Redesigning a nanobody against the toxin HicA

Our target was HicA from Alphaproteobacteria, the toxin of a bacterial toxin–antitoxin pair. The site spanned a group of strands and their connecting loops, with a few helical residues alongside.

The target sequence: MVKPAKLYQQLLASRAGVISFRDFVRLLEAFGFVHDRTIGSHRQYVHPKVPRSLPVQPTGKDAKRYQVRELLDIVEAYGLHIEK

The starting nanobody: QVQLQESGGGLVQPGGSLRLSCAASGFTFSDDAMYWVRQAPEKGLEWVSTISRDGSKTYYKDSVKGRFTVSRDNAKNTLYLQMNSLKPEDAAQYYCAKRAYLYSGSYYGSDDGIYRGQGTQVTVSS

All structures and changes in binding described here came from computational prediction, and none was observed in an experiment. Residues were numbered sequentially along each chain, not by an antibody scheme.

1. The first mutant, R99Y, was a poorer predicted binder than the starting design. In the binder's CDR3, Arg99 had lain against target Val46, Pro51, Arg52 and Ser53 and hydrogen-bonded to the backbone of His47. With tyrosine, the nanobody could not be placed reliably. Perhaps a rigid ring could not follow arginine's flexible path to that backbone.

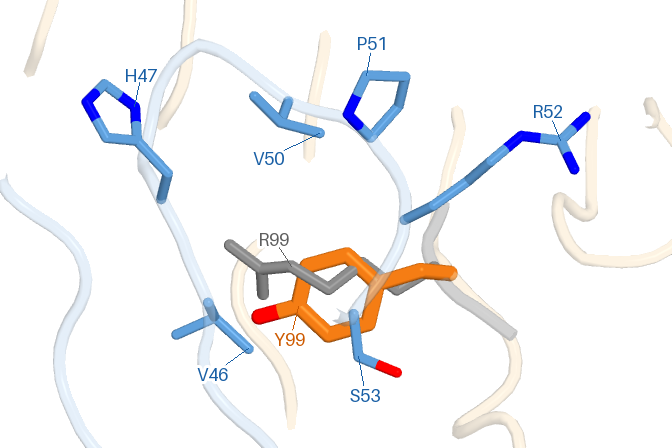
R99Y beside target Val46, His47 and Val50 through Ser53, with the old side chain in gray, the new one in orange and target residues in blue. The close-ups each come from a single predicted structure, whose polar contacts are dashed; some don't hold up in repeat predictions, and the text doesn't count them.

2. T50G+K98Y was predicted to be deleterious. Thr50 in CDR2 had rested on target Pro48 and bonded to its backbone, while Lys98 in CDR3 only grazed target Pro51. The mutant gave no trustworthy pose. Losing threonine's contacts was a plausible cause, although the two swaps could not be separated.

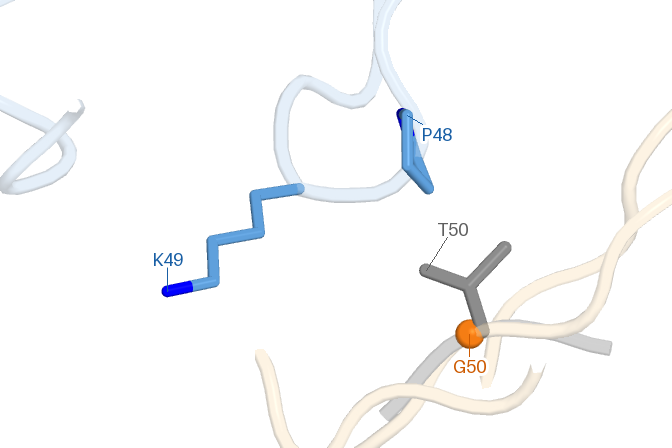
T50G near target Pro48 and Lys49.

3. With Y101R+G113D, both in CDR3, predicted affinity was lower. Tyr101 had hydrogen-bonded to target Asp36 and nestled among Arg37, Ile39, Gln44 and Ser53, whereas Gly113 had hardly reached target Pro51 and Arg52. The new arrangement was uncertain. An arginine may have been repelled by target Arg37, but either swap could have been responsible.

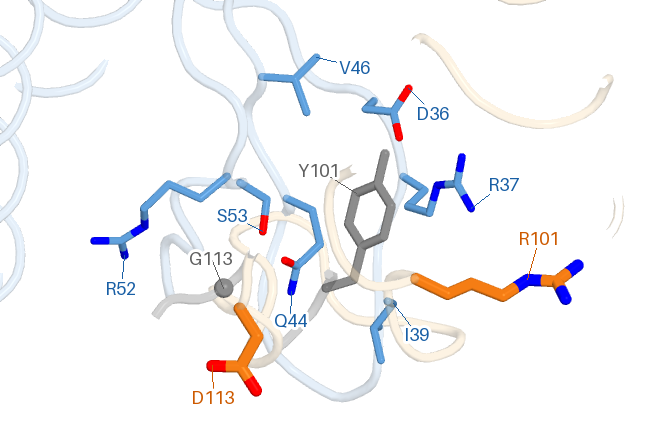
Y101R+G113D laid onto the earlier pose, with target residues including Asp36, Arg37, Ile39 and Arg52.

4. Y101F was predicted to be neutral. Removing the hydroxyl cost the hydrogen bond to target Asp36, yet the ring still met that residue and all its other partners. This suggested that the ring mattered more than the hydroxyl. The swap was not kept.

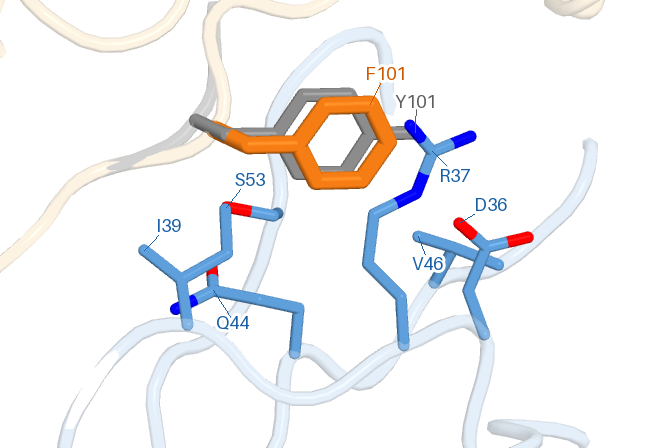
Y101F among target Asp36, Arg37, Ile39, Gln44, Val46 and Ser53.

5. A100S left predicted binding essentially unchanged. Ala100 in CDR3 had brushed target Ser53, and serine made backbone-to-backbone hydrogen bonds with both Pro51 and Ser53. Binder Tyr35 and Tyr101 gained some packing, but Arg99 lost its bond to target His47, so the changes may have cancelled. The starting nanobody remained the best design so far.

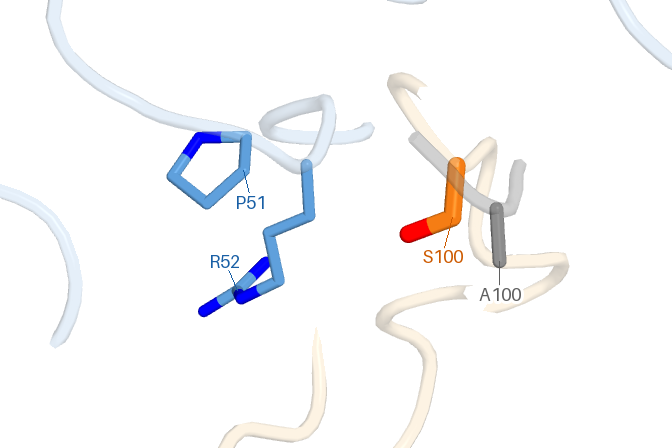
A100S next to target Pro51 and Arg52.

6. L102F was predicted to stabilize the complex. Leu102 in CDR3 had held target Gln44 through its own backbone. Phenylalanine preserved that bond and added packing against target His42 and Pro55, whose rings make good partners for an aromatic face. Binder Ala100 and Tyr107 also gained bonds to target Ser53, although Arg99 lost its bond to His47 and binder Arg53 approached the like-charged target Arg37. This became the best design so far.

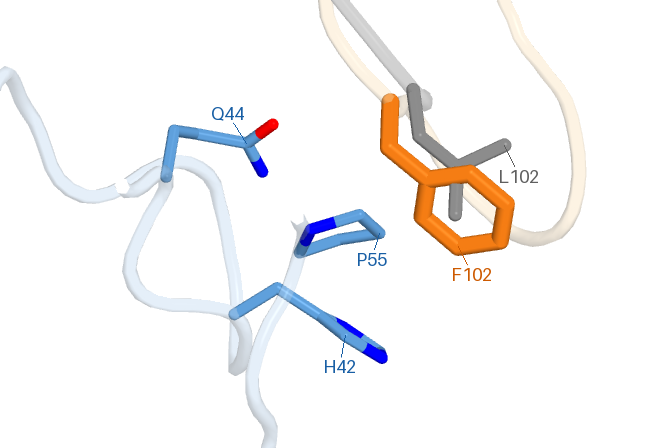
L102F with target His42, Gln44 and Pro55.

7. Predicted binding was reduced by F102N+Y107D. Asn102 retained the backbone bond to target Gln44 but none of the ring's packing. Further along CDR3, Tyr107 had bonded to target Arg52 and Ser53 and leaned on Arg52 and Pro55, while aspartate found no lasting partner. Either missing ring could have accounted for the decline.

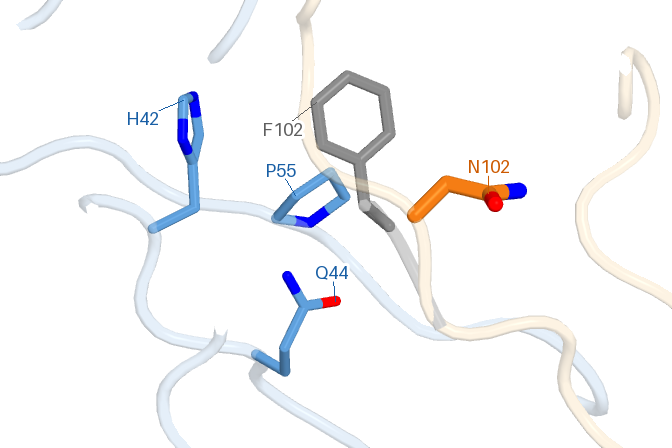
F102N with target His42, Gln44 and Pro55.

8. For D32E, predicted affinity was about the same. Both acids at this CDR1 position made only glancing contact with target Arg37, so the extra length apparently bought nothing. Asp32 stayed.

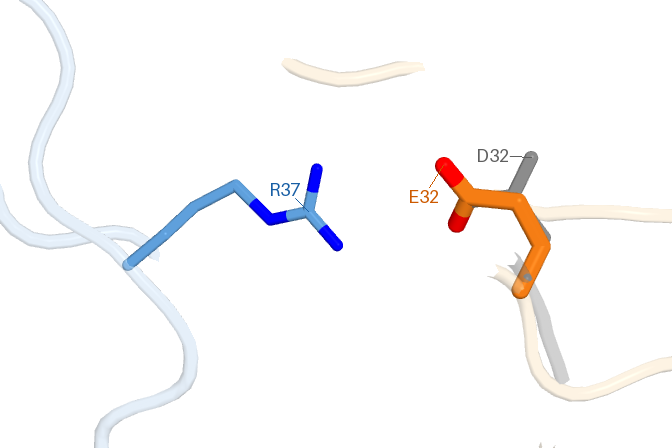
D32E beside target Arg37.

9. F102I was predicted to destabilize the complex. Isoleucine merely skimmed the target, giving up the packing on His42 and Pro55 and the bond to Gln44. Binder Ala100 and Tyr107 lost hydrogen bonds too, though Asp32 gained a salt bridge to target Arg37. Since leucine, phenylalanine and asparagine had all kept the Gln44 bond, isoleucine's branching close to the backbone may have disturbed the loop.

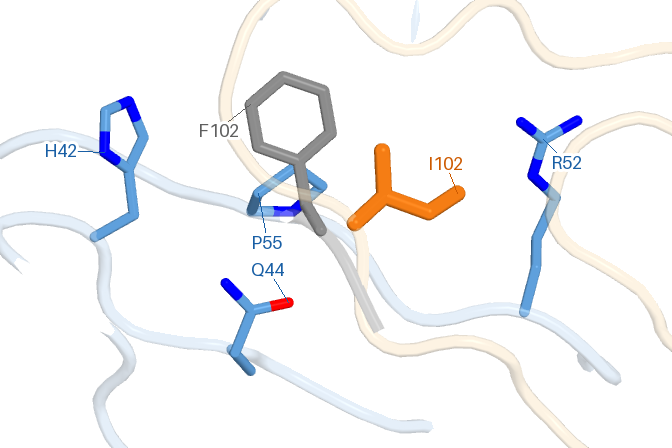
F102I among target His42, Gln44, Arg52 and Pro55.

10. R99Y+F102G made a far poorer predicted binder, with no dependable pose. It removed both the arginine lying along target Pro51 to Ser53 and the ring against target His42 and Pro55. R99Y had already been unfavorable alone, and a flexible glycine may have compounded the damage.

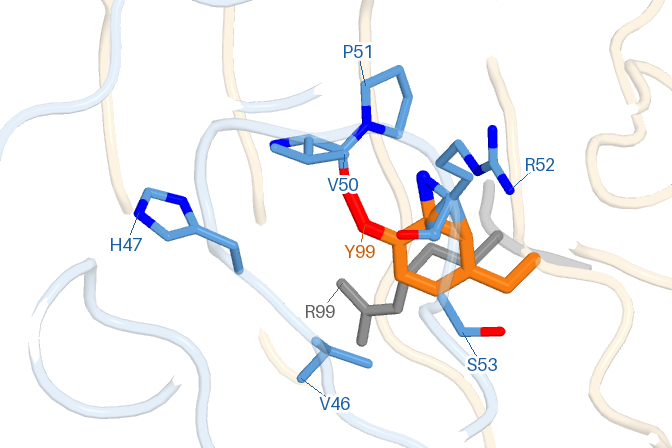
R99Y with target Val46, His47 and Val50 through Ser53.

11. Y107E lowered predicted affinity. Tyrosine's contacts with target Arg52, Ser53 and Pro55 disappeared, and glutamate formed no stable replacement, despite carrying the opposite charge to Arg52. Binder Phe102 also slipped off target His42. New interactions elsewhere, including those with target Arg37, apparently did not compensate.

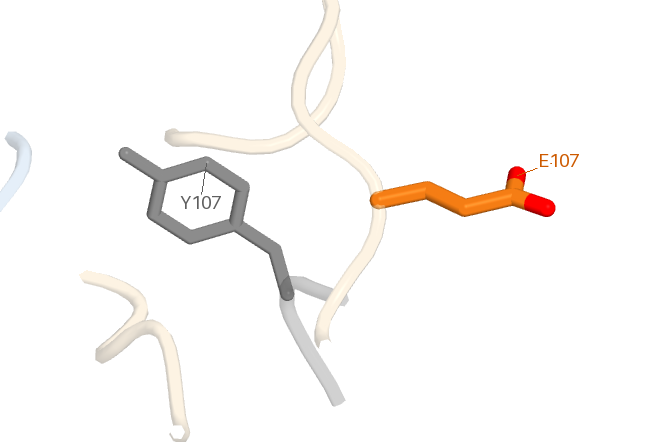
Y107E, with the old binder laid onto the new pose and no target residue near enough to draw.

12. Y35F+Y103D was predicted to be beneficial. In CDR1, Phe35 stayed against target Val50 and Pro51 but lacked tyrosine's hydrogen bonds to the backbone of His47 and Val50. Binder Arg99 now bonded to the backbone of those same residues, hinting that the hydroxyl had competed with it. In CDR3, Asp103 touched target Ile39 as tyrosine had, and elsewhere binder Asp32 gained a salt bridge to target Arg37. Neither swap could be credited alone, and both joined Phe102 in the best design so far.

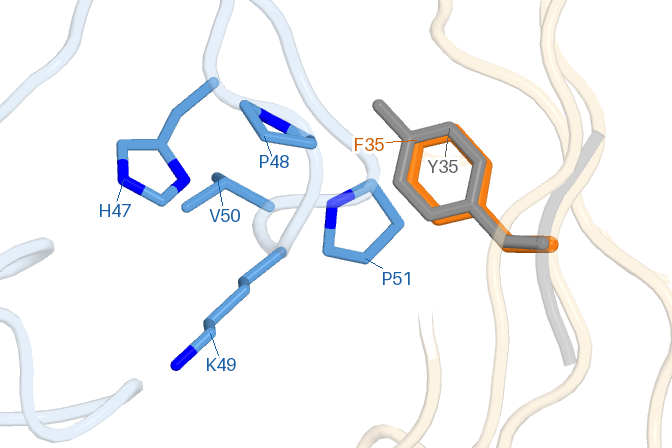
Y35F beside the target loop from His47 to Pro51.

13. With A33D+Y107D, predicted binding was greatly improved. Position 33 in CDR1 had no persistent target contact before or after, and Asp107 gave up tyrosine's hold on target Arg52 and Pro55. Binder Asp103 gained hydrogen bonds with target Ser41 and His42, while Phe102 lost its packing on His42 and Pro55. CDR3 may have resettled, or added negative charge may have suited this arginine-bearing surface. The contacts did not really explain so large a gain, especially as earlier mutants with an acid at 107 had fared worse. Both swaps were carried forward.

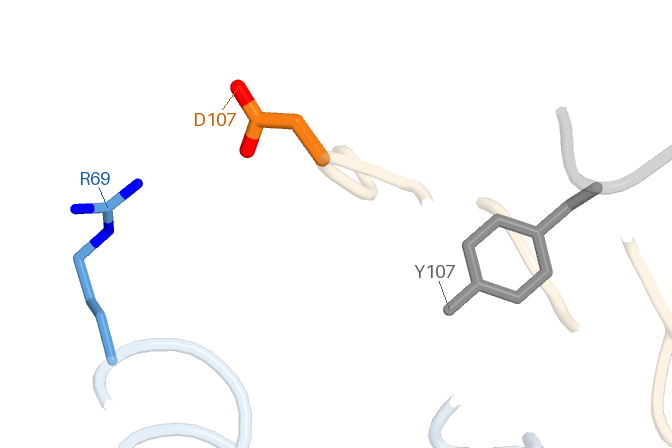
Y107D and target Arg69, with the old binder laid onto the new pose.

14. Y108F had a neutral predicted effect and was not retained. Tyr108 in CDR3 had rested against target Arg52 and Glu70, whereas phenylalanine made no consistent contact, and binder Asp107 drew near the like-charged Glu70. That tyrosine's packing therefore seemed dispensable.

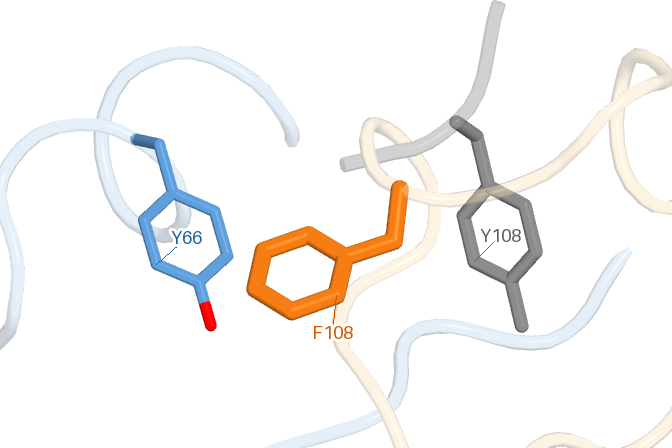
Y108F and target Tyr66, with the old binder laid onto the new pose.

15. F35Y+D103Y was predicted to be strongly deleterious. The restored Tyr35 bonded to the backbone of target Val50 again, and binder Arg99 lost its bonds to His47 and Val50. Tyr103 still touched target Ile39 but lacked aspartate's bonds to Ser41 and His42. This reversal fitted the idea of a competing hydroxyl, though it again tested only the pair.

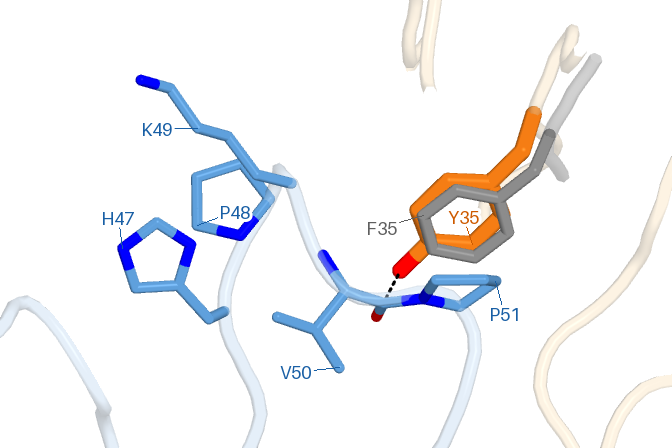
F35Y beside the target loop from His47 to Pro51.

16. Predicted affinity was far lower for R53S+R99Y, which could not be positioned with confidence. In CDR2, Arg53 had formed a salt bridge with target Asp36, despite sitting near Arg37, and serine could not supply that charge. Binder Arg99 had both lain along the target loop and bonded to its backbone. Every mutant containing R99Y had fared worse, so the share owed to R53S remained unknown.

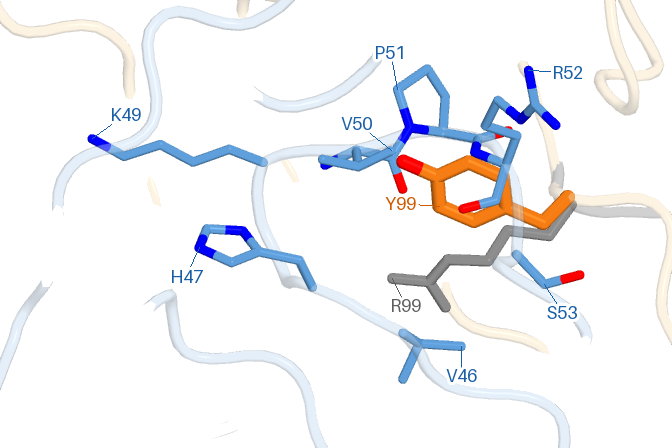
R99Y laid onto the earlier pose, with target Val46, His47 and Lys49 through Ser53.

The best design overall was mutant 13, a far better predicted binder than the start, with a confidently modelled interface. It carried A33D+Y35F+L102F+Y103D+Y107D.

Its sequence: QVQLQESGGGLVQPGGSLRLSCAASGFTFSDDDMFWVRQAPEKGLEWVSTISRDGSKTYYKDSVKGRFTVSRDNAKNTLYLQMNSLKPEDAAQYYCAKRAYFDSGSDYGSDDGIYRGQGTQVTVSS

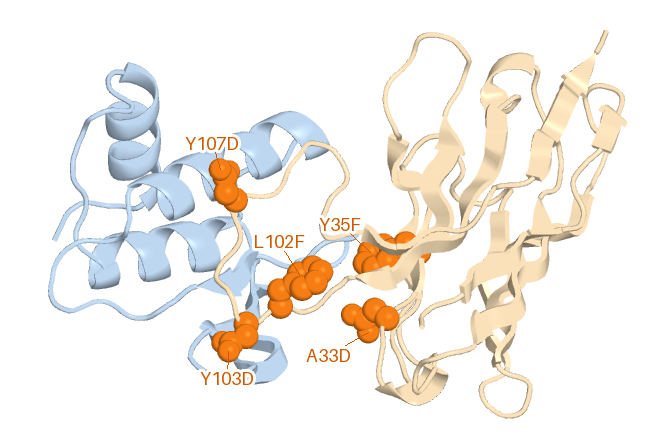
The whole final complex, with the target in pale blue, the binder in pale orange and side chains that differ from the start as orange spheres.

So what did this target want? Along its His47 to Ser53 loop, the predictions favored a long hydrogen-bond donor, binder Arg99, supported by Thr50 and by packing from Phe35, Val37, Trp47, Tyr59 and Ile114. Around target Asp36 and Arg37, they favored an aromatic ring at binder 101, with or without a hydroxyl, while binder Arg53 and Asp32 supplied complementary charges. At binder 102, phenylalanine did best of the residues tried, although only its backbone bond to target Gln44 persisted in the final model.

The remaining gains came in pairs: a hydroxyl-free ring at 35 with an aspartate at 103 that could reach target Ser41 and His42, and aspartates at 33 and 107, whose role stayed unexplained. The predictions argued against tyrosine at 99, isoleucine at 102 and restoring tyrosines at both 35 and 103. They also disfavored, though only in double swaps, glycine at 50, arginine at 101, and asparagine or glycine at 102. An acid at 107 was favored only in the company of Asp33, Phe35 and Asp103.